Substitutions in a minibinder against a Palleronia DUF1428 protein

The target was a DUF1428 domain-containing protein from Palleronia, possibly just one domain of it. Its site lay mainly toward the C-terminus, where helical segments and loops adjoined strand residues, offering nonpolar side chains, exposed backbone and scattered charges.

Target sequence: MPHIWTYLAAVPRSRRSGFAEAAKEAARQFYDAGALTVHDAWELDEPSGGLTSFPTAVHKAEDEGVVFGYVIWPDAETAEACMASMGNDPKWACIPFLENDGRKLLWGRFEPLA

Starting binder, 63 residues: ETALEKFMKNILEYVKELKEEGDIEEAKAKERILEYFVKGMSKGKLTPSQKKLVEEIYSVIRQ

Predicted structure:
């Protein structure tokens, strides 16, 4: 059963380029670890307000943008092996959202519906 | 200190703030993230600093 890791984060616009470079390197590392698909994306729209919105969910400030990303793993075992290596292997420091404030980040796991 | 340890500490500090403010449901949501990462990191051999972090996380979650 494929597993999907996903995150939503608020990231300062001044750090967009550095975040993108780090995400490209992290994607290479995820693919080397057996990931099927990796994407990171910056929001196209900047909706404001509301109780239920991407900006609200990550406590976005005006000088930030919302980033969405995911990793698709072939199975739980492959995903768990990657997670275990993150405790030991310094190469995973390239994952850019790991430095996010906990209030500026959502993270979760999903199984595919389709 | 690894990037994963820094990440877990960042989330843990937010959990502590949420509990102090009485935001228990938001704290539980963040605690679920912490528990997953603790489980994953613990599949490897833990360093002394990682053992201390894991102990602190469980202490906070069980409050």
């Amino acid at each position: 059963m494929p597993h999907i890791w996903t995150y939503l984060a608020a990231v300062p616009r001044s750090r967009r380029s550095g975040f993108a470079e780090a995400a490209k390197e992290a994607a290479r590392q995820f693919y080397d670890a057996g990931a099927l698909t990796v994407h990171d994306a910056w929001e196209l729209d900047e909706p404001s307000g509301g109780l239920t919105s991407f900006p609200t969910a990550v406590h976005k400030a005006e000088d930030e943008g919302v980033v969405f990303g995911y990793v698709i793993w072939p199975d739980a075992e492959t995903a768990e092996a990657c997670m275990a290596s993150m405790g030991n292997d310094p190469k995973w420091a390239c994952i850019p959202f790991l430095e996010n404030d906990g209030r500026k980040l959502l993270w979760g796991r999903f199984e595919p519906l389709a | 200190e690894t990037a994963l340890e820094k990440f877990m500490k960042n989330i843990l500090e937010y959990v502590k703030e949420l509990k102090e403010e009485g935001d228990i449901e938001e704290a539980k949501a963040k605690e679920r993230i912490l528990e997953y990462f603790v489980k994953g990191m613990s599949k490897g051999k833990l360093t002394p600093s990682q053992k201390k972090l894991v102990e602190e996380i469980y202490s906070v979650i069980r409050q």

The structures and effects on binding described here came from prediction and are plausible estimates at best, since nothing was measured. Each variant was built on and compared with the best design so far, called the template. Substituted residues always belong to the binder, and their contact partners to the target.

The first variant combined p.Phe37Tyr and p.Lys45Arg. Phe37, in helix 2, rested against the target's Met83 and Trp107, while Lys45, in a loop, grazed Asn88. Predicted binding was weaker. Tyr37 kept its neighbours and added a hydrogen bond to Trp107, and Arg45 remained peripheral. The bond may not have repaid the cost of taking a hydroxyl out of water.

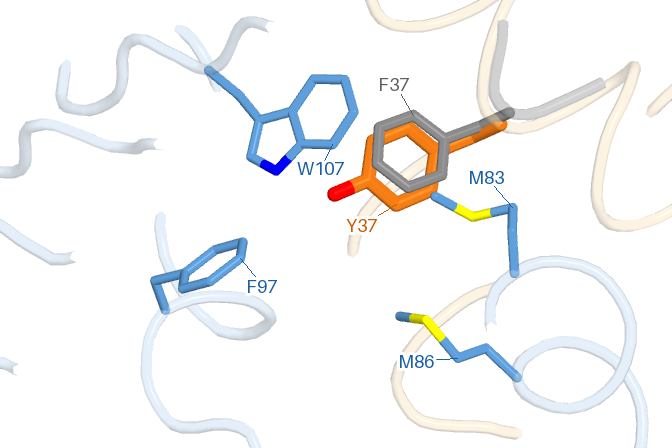
The p.Phe37Tyr substitution near Met83 and Trp107, with the old side chain gray, the new one orange and target residues blue. Here and below, any dashes link polar atoms that lie close in one sampled model; a bond that most other predictions lack is treated as absent in the text.

Next came p.Glu17Tyr and p.Gly40Phe. Glu17, in helix 1, formed a salt bridge with Arg103, and Gly40, in helix 2, only brushed Met83 and Ala84. This variant ranked lower. Phe40 reached Glu80, Met83 and Arg109, but Tyr17 found no lasting partner and contacts shifted elsewhere. The added bulk probably could not make up for the lost charge pair.

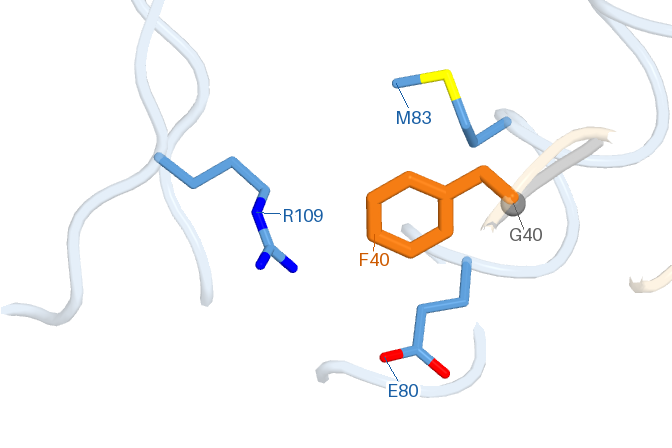
The p.Gly40Phe substitution with target Glu80, Met83 and Arg109.

The same salt-bridging glutamate was replaced in p.Glu17Leu, alongside p.Ile33Phe in helix 2, where the isoleucine lay against Trp107. The pair came out behind in the prediction. The binder could not be placed reliably, so the missing charge and crowding by the ring were only possible explanations.

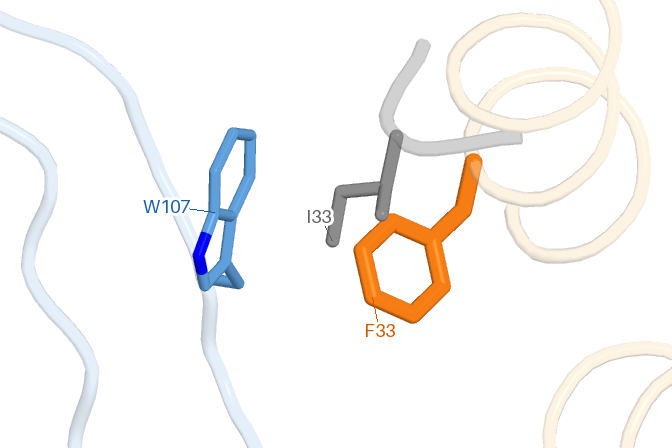
The p.Ile33Phe substitution beside target Trp107.

In helix 1, p.Ala3Asp and p.Asn10Arg altered an alanine touching Ala93 and an asparagine skimming Leu98, Glu99, Asn100 and Gly102. They were predicted to diminish binding. Arg10 hydrogen-bonded to the Leu98 backbone and lay along Glu99 and Asp101, while Asp3 stayed against Ala93, where a carboxylate may have been unwelcome.

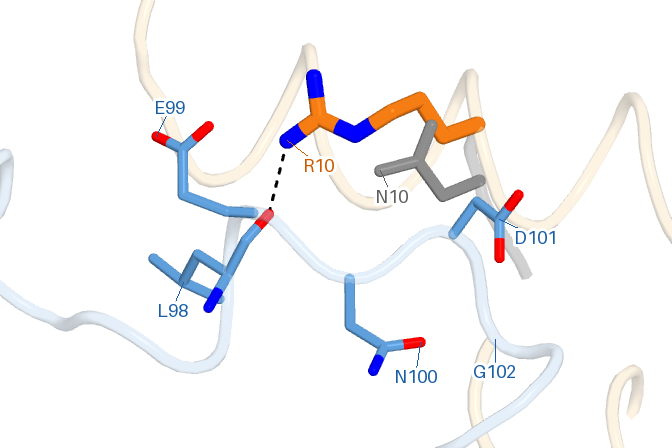
The p.Asn10Arg substitution with the target segment from Leu98 to Gly102.

Two loop positions changed in p.Thr2Ile and p.Asp23Asn. Thr2 made glancing contact with Met86 and Gly87, and Asp23 had no consistent partner. Predicted binding was stronger, and this became the template. Ile2 settled against Gly87, Asn88 and Pro90, whereas Asn23 still made no stable contact. The larger nonpolar surface at position 2 was the likelier cause, though it was not tested alone.

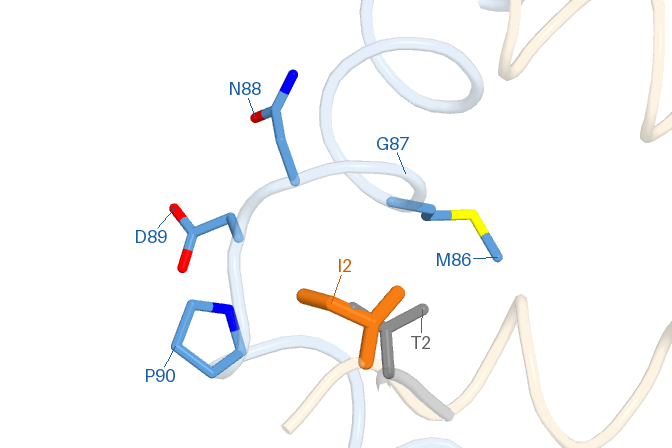
The p.Thr2Ile substitution with target Met86 through Pro90.

Two aromatics were exchanged in p.Phe7Leu and p.Tyr36Glu. Phe7, in helix 1, sat against Phe97, Leu98 and Leu105, and Tyr36, in helix 2, against Met83, Trp107 and Arg109. The variant came out ahead in the prediction, and both changes were kept. Leu7 met Leu98, Asn100 and Leu105, while Glu36 retained Trp107 and formed a salt bridge with Arg109. Hydrogen bonds also appeared from binder Asn10 to the Asn100 backbone and from binder Glu26 to His59. The charge pair, a closer seating of helix 1, or both could have been responsible.

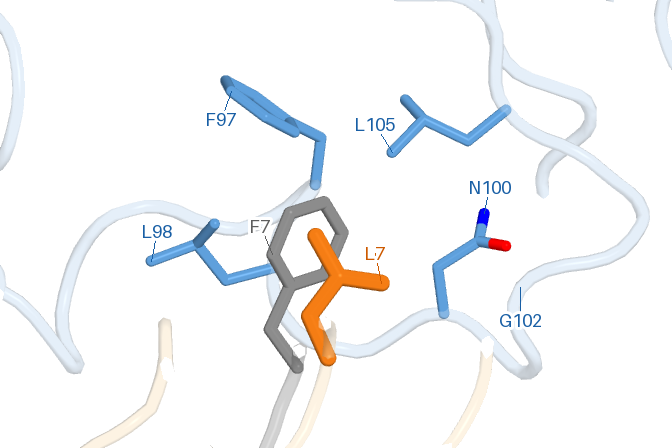
The p.Phe7Leu substitution with target Phe97, Leu98, Asn100 and Leu105.

On this template, p.Ala3Leu accompanied p.Phe37Tyr. Ala3 now touched Ala93 and Leu98, and Phe37 still met Met83 and Trp107. Predicted binding was much weaker, with no trustworthy placement of the binder. Leucine may have been too large for position 3, although Tyr37 had also appeared in an earlier setback.

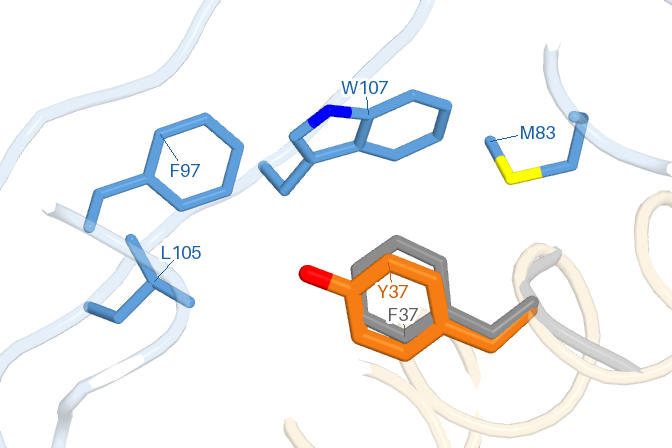
The p.Phe37Tyr substitution near target Met83 and Trp107, with the variant laid onto the earlier design's pose.

The pair p.Ile11Leu and p.Met41Trp changed residues that each lay against a target glycine, Ile11 in helix 1 at Gly102 and Met41 in helix 2 at Gly87. It ranked far lower. Both contacts survived, but the binder's Ile2 left Gly87, Asp89 and Pro90 for Trp92. The bulky indole may have displaced the binder's N-terminus from the surface they shared.

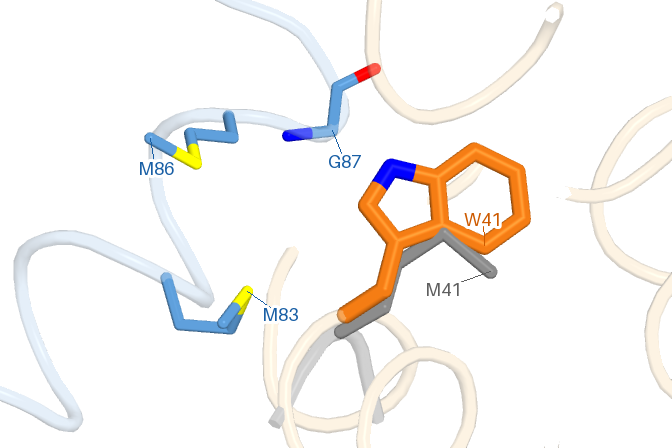
The p.Met41Trp substitution with target Met83, Met86 and Gly87.

The reversion p.Ile2Thr was joined by p.Glu36Phe. Ile2 covered Gly87 through Pro90, and Glu36 touched Trp107 and paired with Arg109. The changes were predicted to destabilize the complex. Thr2 held only Asn88, and Phe36 touched both former partners without the salt bridge. Either loss could have accounted for the result.

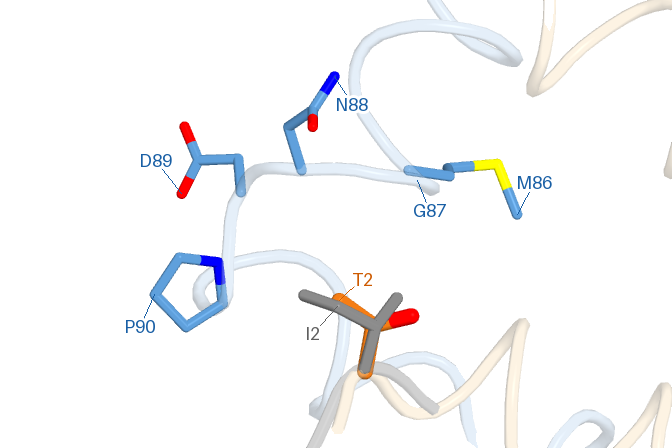
The p.Ile2Thr substitution beside target Met86 through Pro90.

Two lysines of helix 2 were replaced in p.Lys30Gln and p.Lys43Asn. Lys30 donated a hydrogen bond to the Leu105 backbone, while Lys43 just reached Glu80 and Ala84. The variant fell far behind in the prediction, and its docking was uncertain. Lys30 had the more definite interaction to lose, making it the stronger suspect.

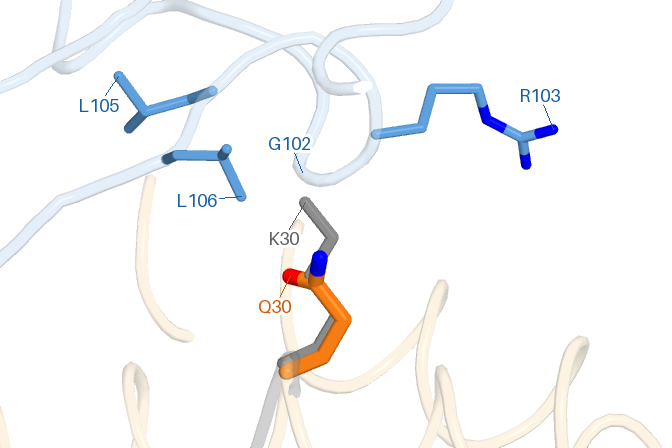
The p.Lys30Gln substitution with target Gly102, Arg103, Leu105 and Leu106.

Another variant combined p.Ile2Thr with p.Lys30Gln, changing the residues that met Gly87 through Pro90 and the Leu105 backbone, respectively. It ranked lower. Thr2 again kept only Asn88, Gln30 merely grazed Gly102, and the bond from binder Glu26 to His59 disappeared. Glutamine, shorter and uncharged, seemed a poor stand-in for lysine beside backbone carbonyls.

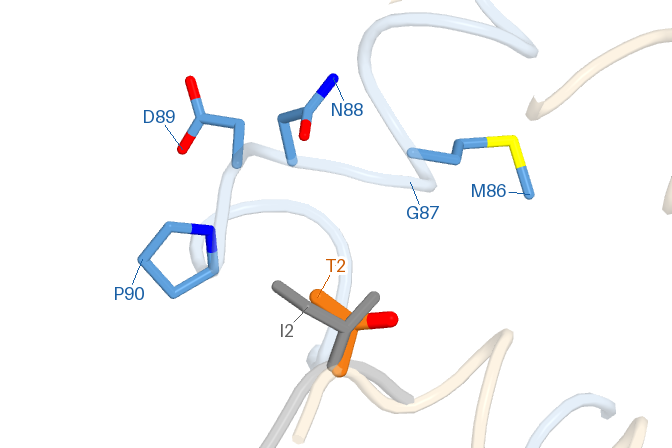
The p.Ile2Thr substitution with target Gly87, Asn88, Asp89 and Pro90.

Then p.Leu7Arg was paired with p.Gln50Glu. Leu7 nestled among Leu98, Asn100 and Leu105, and Gln50, in helix 3, hydrogen-bonded to the Gly87 backbone. These were predicted to diminish binding sharply, and no dependable arrangement emerged. Plausibly, arginine brought charge into a largely nonpolar spot, while glutamate lacked the amide's hydrogen-bond donor.

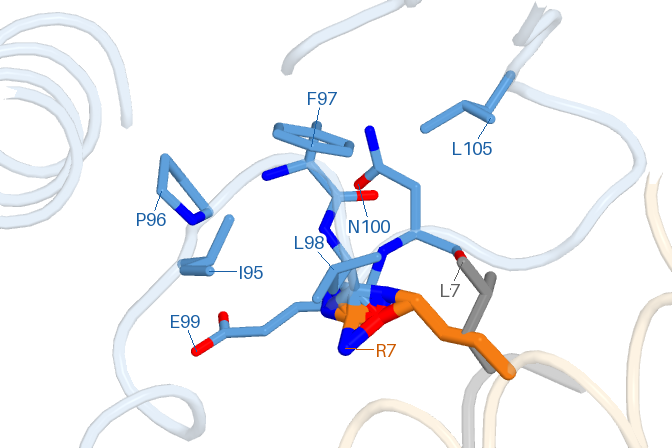
The p.Leu7Arg substitution with target Phe97, Leu98, Asn100 and Leu105.

In helix 2, p.Glu25Val and p.Val38Ala changed residues without persistent target contacts. The variant was predicted to stabilize the complex and became the template. Neither new residue engaged the target, so direct contacts did not explain the gain. An effect on the binder's own fold was conceivable, since alanine favors helices more than valine does.

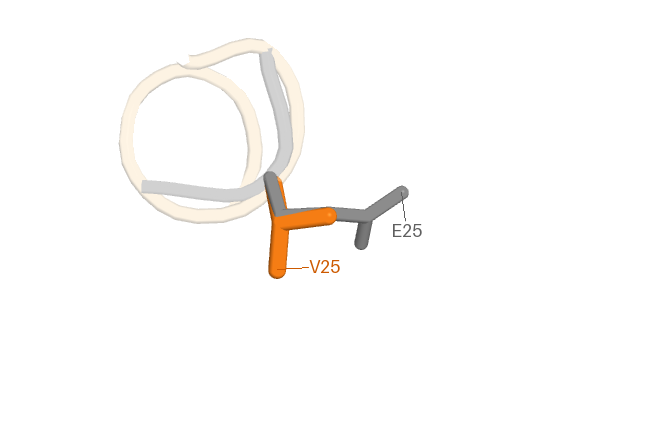
The p.Glu25Val substitution, with no target residue close enough to be drawn.

Two isoleucines became their isomer in p.Ile2Leu and p.Ile11Leu. Ile2 spanned Gly87 through Pro90, and Ile11 touched Gly102. Predicted binding was weaker. The leucines kept these contacts and Leu2 added Ala93, but binder Ala3 moved off Ala93 and binder Lys30 lost a bond to the Arg103 backbone. The different branching may have nudged helix 1 out of position.

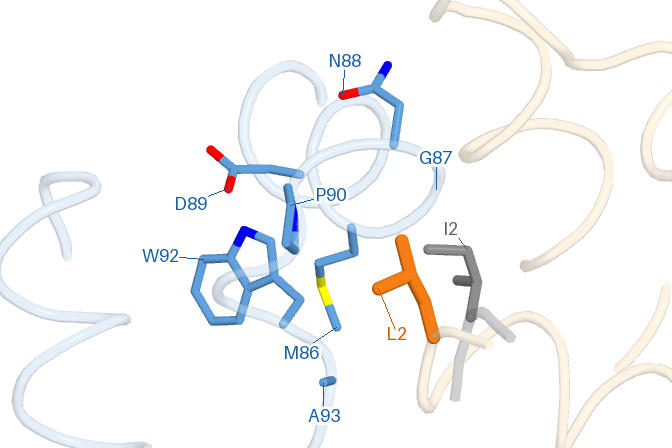
The p.Ile2Leu substitution with target Gly87 through Pro90, Trp92 and Ala93.

The substitutions p.Phe37Lys and p.Lys43Gly removed the ring against Met83 and Trp107 and a side chain loosely near Glu80 and Ala84. The variant ranked far lower and had no convincing binding mode. A charge on that nonpolar patch was probably costly, and glycine may have loosened the helix.

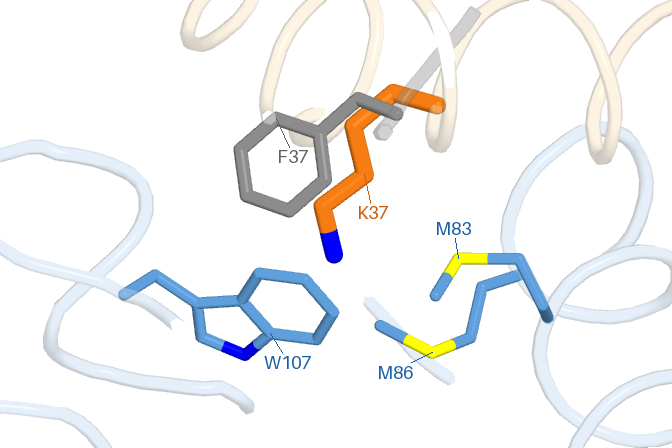
The p.Phe37Lys substitution with target Met83, Met86 and Trp107.

Helix 1 then received p.Ala3Gly and p.Leu7Glu. Ala3 contacted Ala93 and Leu98, and Leu7 contacted Leu98, Asn100 and Leu105. The pair was predicted to destabilize the complex severely. Gly3 made only fleeting contacts, Glu7 retained just Leu98, and binder Asn10 lost its bond to Asn100. Stripping nonpolar surface from successive turns probably unseated the helix.

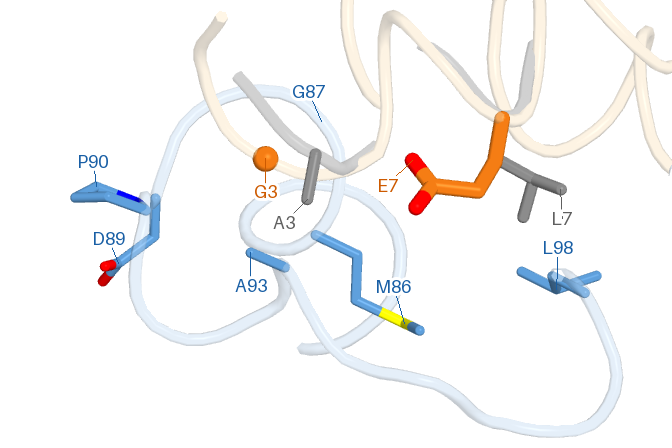
The p.Ala3Gly and p.Leu7Glu substitutions near target Pro90, Ala93 and Leu98, with the old binder laid onto the new pose.

The combination of p.Lys30Gln and p.Lys43Asn returned on the current template, where Lys30 bonded to the backbones of Gly102, Arg103 and Leu105, and Lys43 lightly touched Glu80 and Ala84. It came out behind in the prediction. Asn43 was as marginal as the lysine, but Gln30 made none of those bonds, and binder Glu26 again let go of His59. This pointed toward position 30 as the main cause.

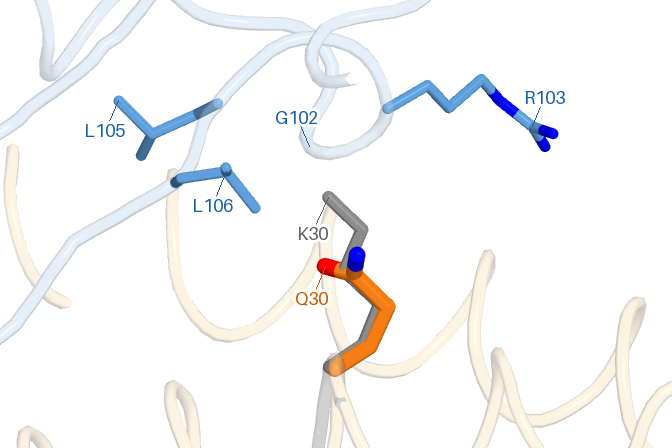
The p.Lys30Gln substitution beside target Gly102, Arg103 and Leu105.

With p.Asn10Arg came p.Gly40Thr. Asn10 bonded to the Asn100 backbone and touched Asp101, while Gly40 hovered near Met83 and Ala84. Predicted binding was weaker. Arg10 preserved its contacts and added a bond to the Leu98 backbone, and Thr40 met Met83. The binder's Lys39, however, came close to the target's Arg109, and their repulsion may have offset these additions.

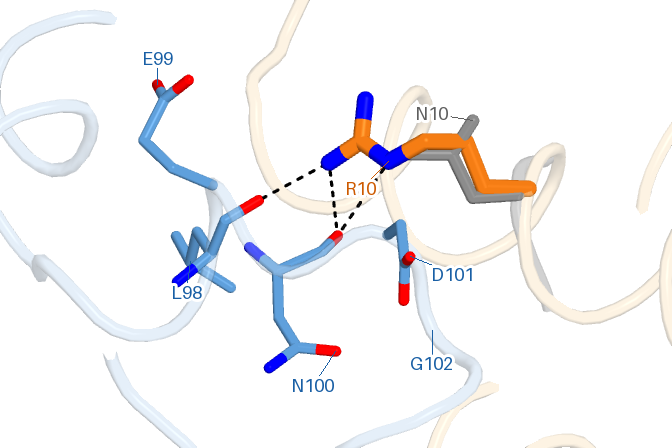
The p.Asn10Arg substitution with target Leu98, Asn100 and Asp101.

In p.Leu7Ile and p.Gln50Asn, the leucine against Leu98, Asn100 and Leu105 and the glutamine bonded to the Gly87 backbone were replaced by close relatives. The variant ranked far lower. Asn50 kept the bond, but Ile7 only skimmed its surroundings, and binder Ile2 lost Asn88, Asp89 and Pro90. A side chain branched next to the backbone apparently fitted position 7 poorly, though the shorter amide could have contributed.

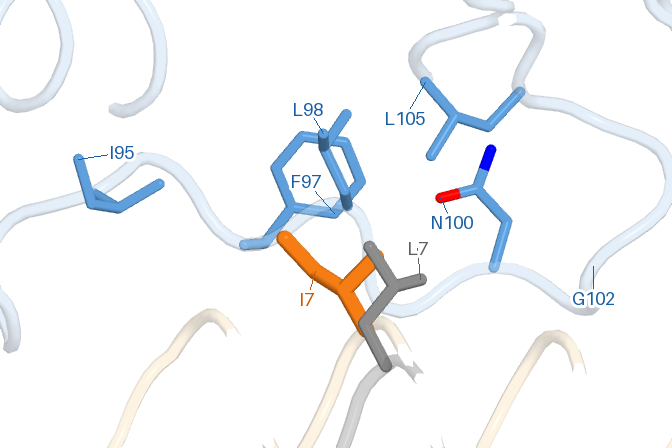
The p.Leu7Ile substitution with target Ile95, Phe97, Leu98 and Leu105.

The best design overall carried p.Thr2Ile, p.Phe7Leu, p.Asp23Asn, p.Glu25Val, p.Tyr36Glu and p.Val38Ala. It ranked far higher than the starting binder, and its interface was predicted with confidence.

Final sequence: EIALEKLMKNILEYVKELKEEGNIVEAKAKERILEEFAKGMSKGKLTPSQKKLVEEIYSVIRQ

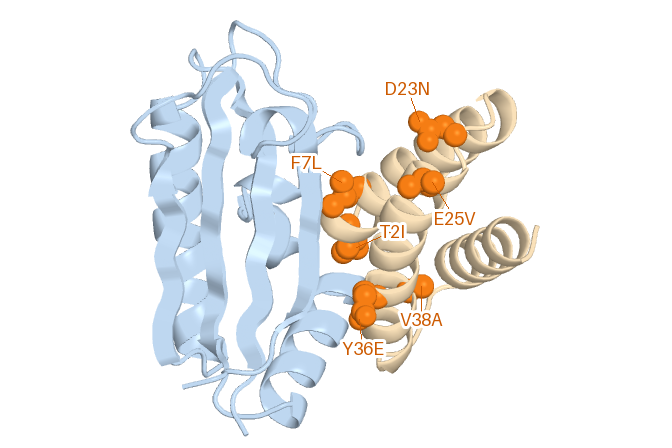
The final complex, with the target pale blue, the binder pale orange and the side chains that differ from the start shown as orange spheres.

Because substitutions came in pairs, preferences at single positions remained inferences. The predictions favored closely fitted nonpolar residues along the binder's N-terminus and helix 1: isoleucine at 2 over the target's Gly87 through Pro90, a small alanine at 3, leucine at 7 against Leu98 and Leu105, and isoleucine at 11 against Gly102. In helix 2 they favored phenylalanine at 37 against Met83 and Trp107, and methionine at 41 beside Gly87.

Around these, the preferred polar residues had specific partners. The binder's Glu17 and Glu36 paired with the target's Arg103 and Arg109, its Lys30 bonded to the backbone of Gly102, Arg103 and Leu105, and its Asn10 and Gln50 bonded to the backbone of Asn100 and Gly87. The predictions argued against charge at binder positions 3, 7 and 37, a hydroxyl at 37, added bulk at 3, 33, 40 and 41, and giving up either salt bridge or Lys30. Even exchanges between leucine and isoleucine accompanied weaker predicted binding, suggesting that this surface was sensitive to side-chain shape as well as hydrophobicity.